# An antibody Fv against an ArsD family protein

A tryptophan is the only aromatic residue at this binding site, where helices, strands and loops come together. The target is an arsenic metallochaperone ArsD family protein from Rhodocyclales. All structures and binding effects described here are computed, not measured.

Target sequence: MEKSVKKIQVFDSAQPTGSGADAGNLAVFADDLAWVAQQGYVVERFNHGLQPLAFAGNPIVKRELDSAGEAALPLIVLNGELALSGRYPNRDELARWMNGAPVPASECCSGGRCC

Starting Fv: VH: EVQLQQSGAELVKPGASVKLSCTASGFPFTGPRFHWVKQRPEQGLEWIGRINLGNGKTKYDPKFQGKATITADTSSNTAYLQLSSLTSEDTAVYYCARDFTLDYWGQGTTLTVSS VL: DIVLTQSQKFMSTSVGDRVSVTCKASQNIGDALAWYQQKPGQSPKALIYSASTRQSGVPDRFTGSGSGTDFTLTISNVQSEDLAEYFCQQYRGGIWTFGGGTKLEIK

Numbering is sequential along each chain. Binder residues are marked VH or VL, and unmarked residues belong to the target. Each variant is made from the running best, initially the starting Fv, and compared with it.

## Variant 1

What do VH F29V and VH D103Y do to binding? They are predicted to impair it severely.

In CDR-H1, VH F29 rests against target L78, E81, A83 and W97, while VH D103 in CDR-H3 forms a salt bridge with R63. The variant cannot be placed reliably. Valine offers less hydrophobic surface and tyrosine lacks the charge, so either could be responsible.

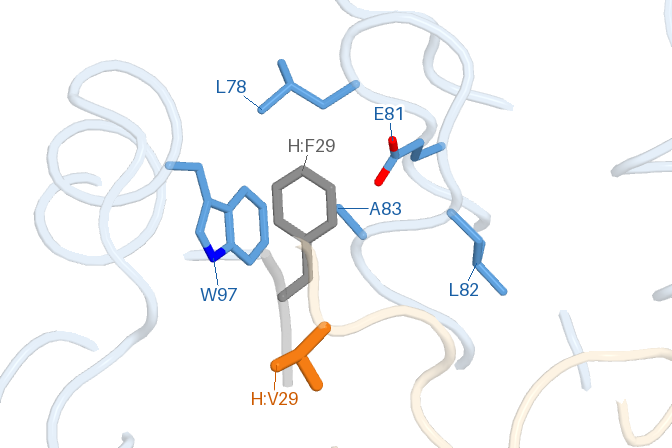
VH F29V laid onto the earlier pose near L78, A83 and W97, with the old side chain gray, the new one orange and target residues blue. Here and below, any dashes link polar atoms that lie close in one sampled model; the text follows the consensus of the predictions, so the two can differ.

## Variant 2

Tighter or looser binding after VH P28I and VL W96F? Much tighter, by prediction.

VH P28 in CDR-H1 only grazes E81, A101 and P102, whereas isoleucine settles against G100 and A101. In CDR-L3, the smaller ring touches S67 more lightly, and VL A32 gains contact with D66. Better nonpolar coverage of the target loop may help, though the mutations are not tested separately. Both enter the running best.

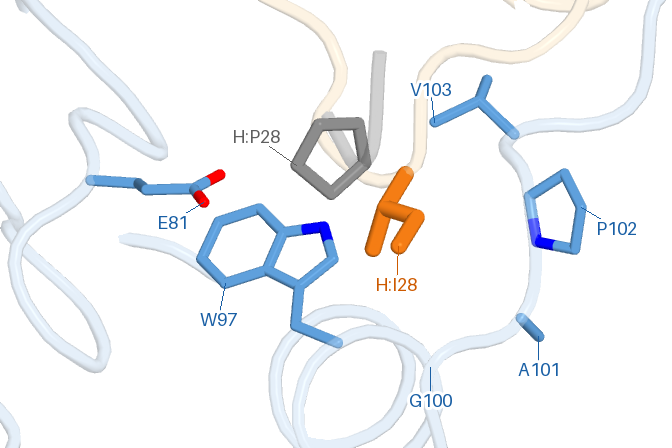
VH P28I beside target G100, A101 and P102.

## Variant 3

What is the likely effect of VH F29L with VL Y91M? A large loss in predicted binding.

Leucine keeps A83 and W97 but loses L78 and E81. In CDR-L3, methionine keeps R63 but gives up the tyrosine's contacts with D66 and S67. VH F100 and VH D103 also lose their hold on R63. Flexible aliphatic chains apparently cover these surfaces less well than rings do.

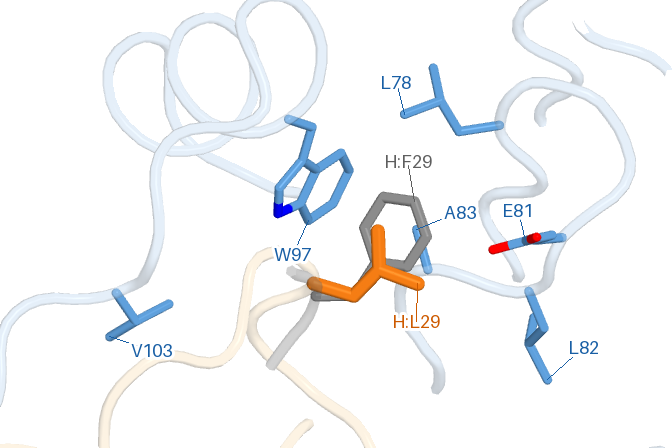
VH F29L among target L78, E81, A83 and W97.

## Variant 4

Do VH F29H and VL A32L weaken binding? Yes, greatly, according to the model.

No dependable pose emerges. Histidine brings polar nitrogens to the largely hydrophobic patch under VH F29, and leucine adds bulk where VL A32 in CDR-L1 already meets D66. Both are plausible causes.

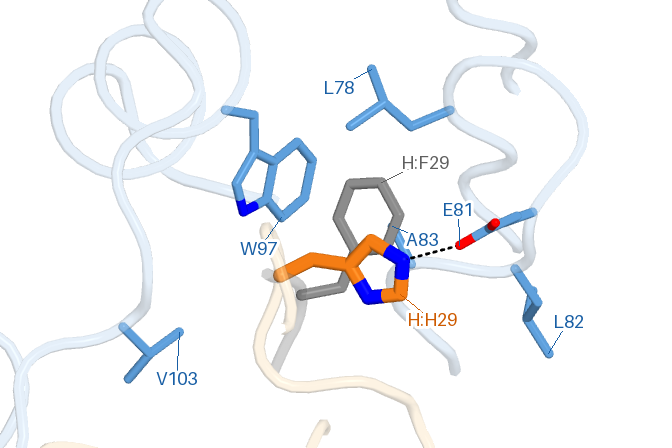
VH F29H near target L78, A83 and W97.

## Variant 5

Compared with the running best, do VH K57E and VH D99I improve binding? Yes, predicted binding improves.

Neither original residue holds a steady target contact. The glutamate in CDR-H2 just brushes A71, and the isoleucine in CDR-H3 stays off the target, so the contacts do not explain the gain. Both mutations are carried forward.

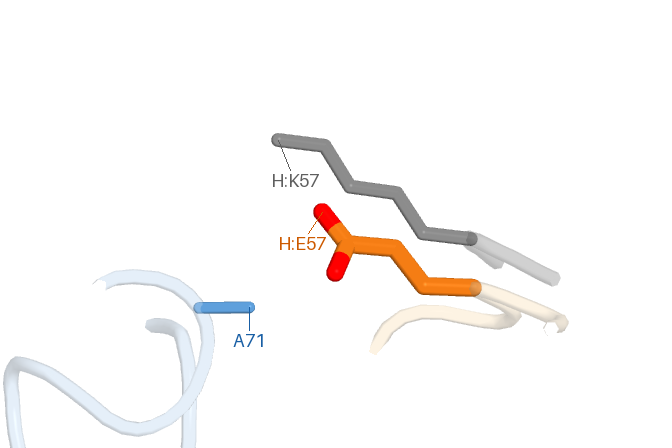
VH K57E near target A71.

## Variant 6

Would you expect VH T101S and VL Q55A to loosen the binder's hold? No, the computed hold is about the same.

VH T101 in CDR-H3 and VL Q55 in CDR-L2 only skim R63, and their shorter replacements lose that touch. VL R92 gains a salt bridge with D66. Little seems to be at stake in these faint contacts, and the running best stays.

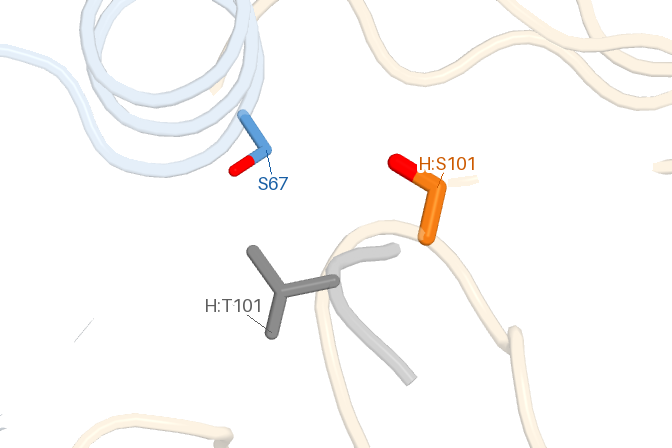
VH T101S near target S67, with the old binder laid onto the new pose.

## Variant 7

How do VH G54D and VL S50F affect binding? They sharply reduce it in the prediction.

VH G54 in CDR-H2 hydrogen-bonds to R87 through its backbone, and VL S50 in CDR-L2 lightly touches R63. The variant has no trustworthy pose. Aspartate might seem a good partner for R87, but replacing glycine may strain the loop, and phenylalanine may crowd the target helix.

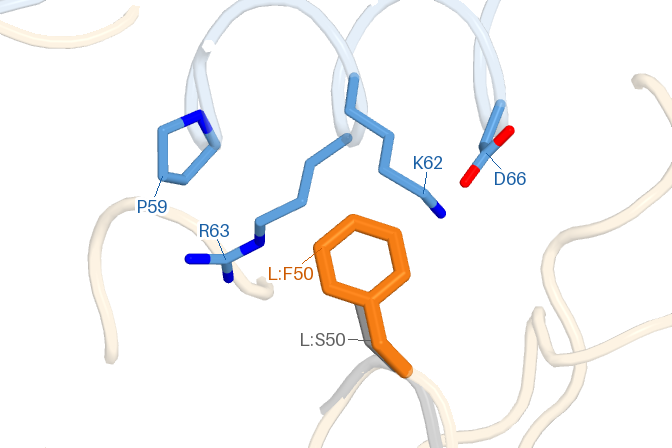
VL S50F laid onto the earlier pose near target K62, R63 and D66.

## Variant 8

Is binding tighter or looser with VH G54L and VL Y91N? It is predicted to be far looser.

The pose is again uncertain. Leucine replaces the glycine that bonds to R87, while asparagine removes the ring lying against D66 and S67. Two poor results suggest that VH G54 has little room for a side chain, though neither isolates it.

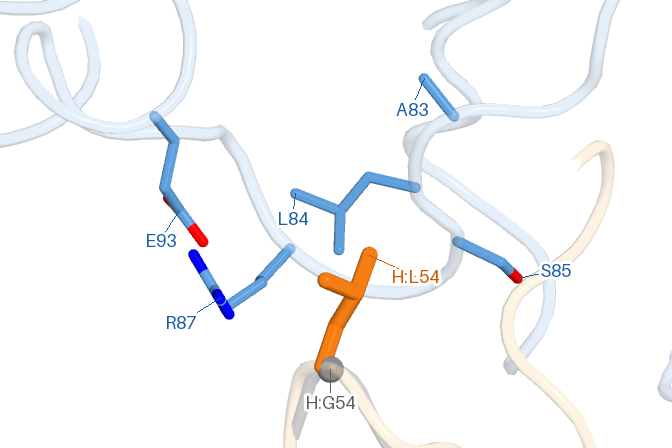
VH G54L laid onto the earlier pose near target L84, S85 and R87.

## Variant 9

What is likely to follow from VH F29W and VL Y91N? A large drop in computed binding.

VH F29 here contacts L78, E81, L82, A83 and W97, and the variant yields no convincing pose. Tryptophan may be too large for that patch. However, VL Y91N again removes the ring from D66 and S67, and could account for the loss alone.

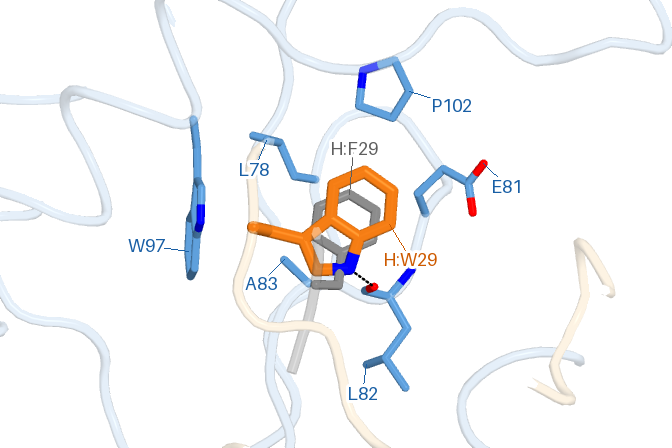
VH F29W near target L78, L82, A83 and W97.

## Variant 10

Do VH G31M and VH R50I weaken binding? Yes, the predicted weakening is large.

VH G31 in CDR-H1 makes a backbone-to-backbone hydrogen bond with A83. VH R50 in CDR-H2 bonds to the S67 backbone and leans on A68. Neither replacement keeps a steady contact, although VL Y91 gains one with R63. Methionine may disturb the close backbone approach that glycine allows.

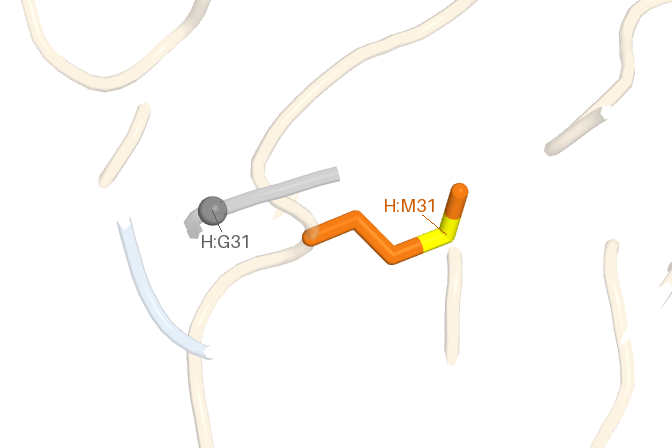
VH G31M with the old binder laid onto the new pose and no target residue close enough to draw.

## Variant 11

Do VH P32T and VL F96K improve on the running best? No, modelled binding declines steeply.

VH P32 in CDR-H1 rests on L82, which threonine hardly reaches. Lysine trades the ring's contact with S67 for hydrogen bonds to that residue, including its backbone. VH R50 loses its own bond there, while VH F27 gains W97 and G100. The new bonds may not repay the cost of confining a charge or losing proline's rigidity.

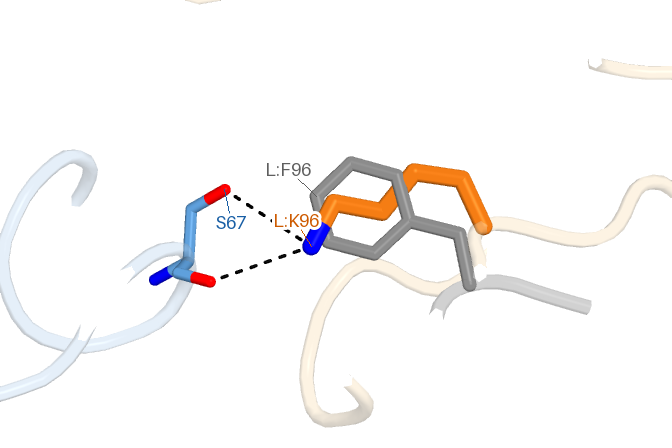
VL F96K beside target S67.

## Variant 12

Would you expect VH L53M and VH L102Y to loosen the hold? No, they are predicted to tighten it.

Neither leucine has a steady target contact, nor does the methionine in CDR-H2. The tyrosine in CDR-H3, however, hydrogen-bonds to the backbone of L82. VH P32 gains A83, VH T101 gains L82 and VL Q55 bonds to R63, while the VH G31 bond and the VH F100 side-chain contact with R63 disappear. Tyrosine's reach to the strand is a plausible, unisolated cause. Both mutations join the running best.

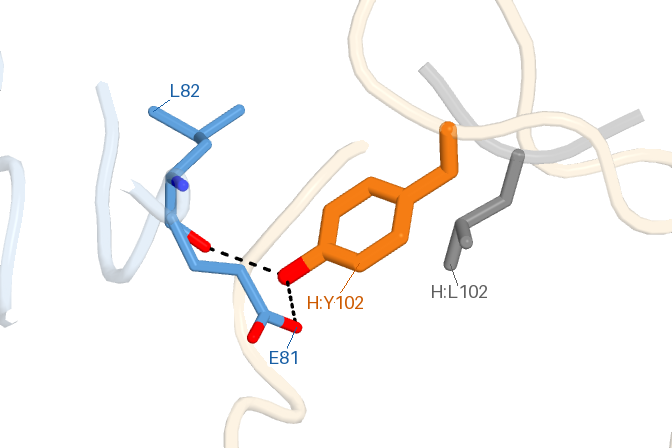
VH L102Y beside target E81 and L82.

## Variant 13

What do VH G26N and VL S50G do to binding? They impair it, the model predicts.

VH G26 in CDR-H1 loses a faint touch with P102, and VL S50 loses others with K62 and R63. The VH G31 bond returns, and VH F100 and VL Y91 gain R63. Yet VH F29 leaves L82, and VH P32 leaves L82 and A83, so poorer seating on the strand may be the cost.

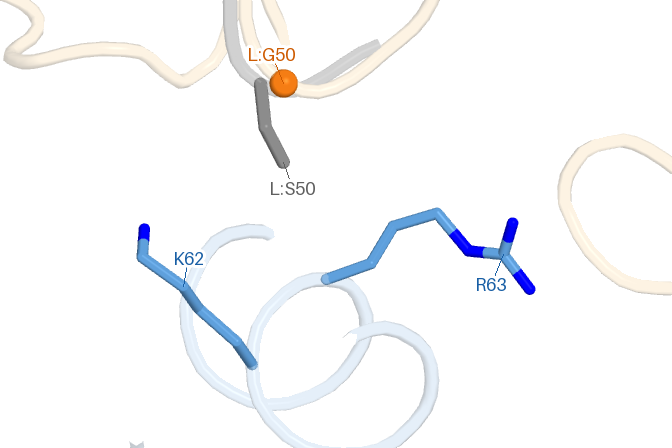
VL S50G near target K62 and R63.

## Variant 14

Tighter or looser after VH T101Y and VL Y91F? Much looser, as computed.

Tyrosine keeps the threonine's contacts with I60 and L82. Phenylalanine keeps D66 but exchanges S67 for R63. VL R92 gains a salt bridge with D66, while VH R33 loses its bond to the A71 backbone. Extra bulk or the missing hydroxyl may shift the fit, but the contacts hardly explain so large a loss.

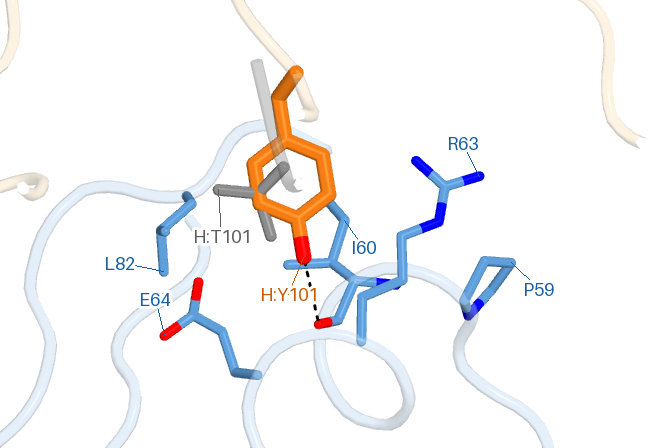
VH T101Y near target I60, R63 and L82.

## Variant 15

What is the likely effect of VH F27W and VH R50I? No real change in predicted binding.

Tryptophan in CDR-H1 preserves the backbone bond to V103, which needs no particular side chain. Isoleucine again loses S67 and A68. VH N77 gains V103, while VH F29 loses E81 and VH P32 loses L82 and A83. Tolerance of VH R50I points toward VH G31M as the problem in variant 10, though the backgrounds differ and tryptophan might compensate. The running best stays.

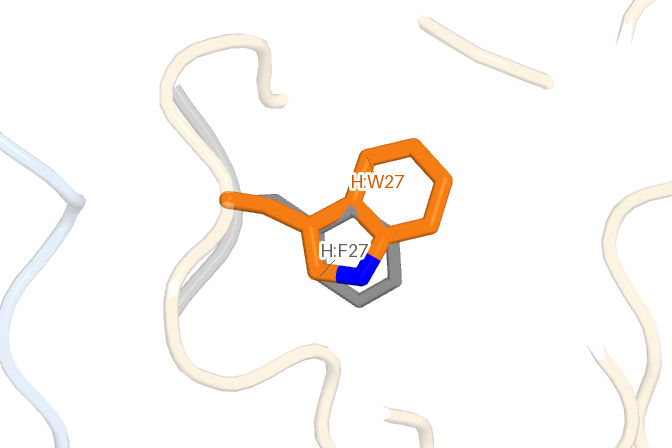
VH F27W, with no target residue close enough to draw.

## Variant 16

Do VH T30H and VH Y102W weaken binding? Yes, the computed loss is large.

Histidine in CDR-H1 swaps threonine's contact with V103 for a hydrogen bond to E93. Tryptophan lies against E81 but lacks the hydroxyl and loses the L82 backbone bond. VH F100 regains R63, but VH F29, VH P32 and VH T101 lose L82, A83 and I60, respectively. The new contacts apparently cannot replace this nonpolar fit.

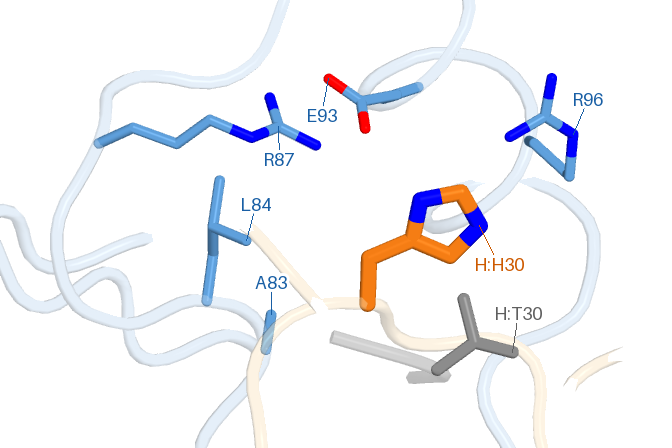
VH T30H near target R87, E93 and R96, with the old binder laid onto the new pose.

## What this target wants

The overall best is variant 12, which carries VH P28I, VH L53M, VH K57E, VH D99I, VH L102Y and VL W96F. It has a confidently modelled interface and is predicted to bind far better than the starting Fv.

Final Fv: VH: EVQLQQSGAELVKPGASVKLSCTASGFIFTGPRFHWVKQRPEQGLEWIGRINMGNGETKYDPKFQGKATITADTSSNTAYLQLSSLTSEDTAVYYCARIFTYDYWGQGTTLTVSS VL: DIVLTQSQKFMSTSVGDRVSVTCKASQNIGDALAWYQQKPGQSPKALIYSASTRQSGVPDRFTGSGSGTDFTLTISNVQSEDLAEYFCQQYRGGIFTFGGGTKLEIK

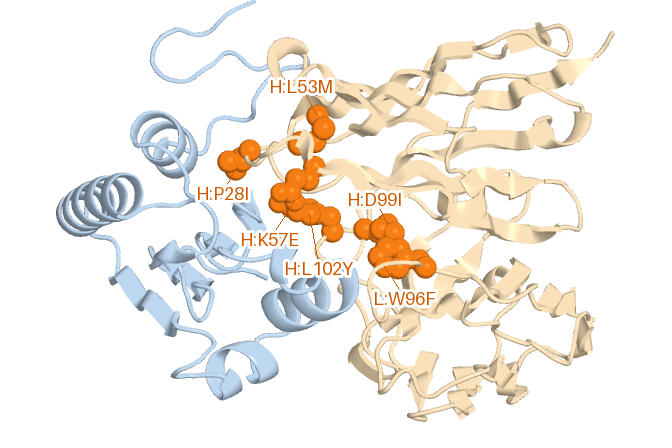
The final complex, with the target pale blue, the binder pale orange and side chains that differ from the start as orange spheres.

The predictions favor nonpolar coverage of the target's strands and W97. VH F29 lies at the center, with VH I28 against W97 and G100, VH P32 on L82 and A83, and a compact VH T101 on I60 and L82. VH Y102 adds a hydrogen bond to the L82 backbone.

Along the target helix, they favor rings at VL Y49, VL Y91, VL F96 and VH F100, covering R63, D66 and S67. Opposite charges pair VH R33 with E64 and VL D31 with K62. In CDR-H2, VH N52, VH G54 and VH N55 supply hydrogen bonds from S85 through R87.

Because the mutations come in pairs, the cautions are inferences. The predictions favor keeping VH F29, VL Y91 and the glycines at VH 31 and VH 54, since every variant replacing one fares far worse. They also argue against added bulk at VL A32, VL S50 or VH T101, and against trading nonpolar contacts for isolated hydrogen bonds.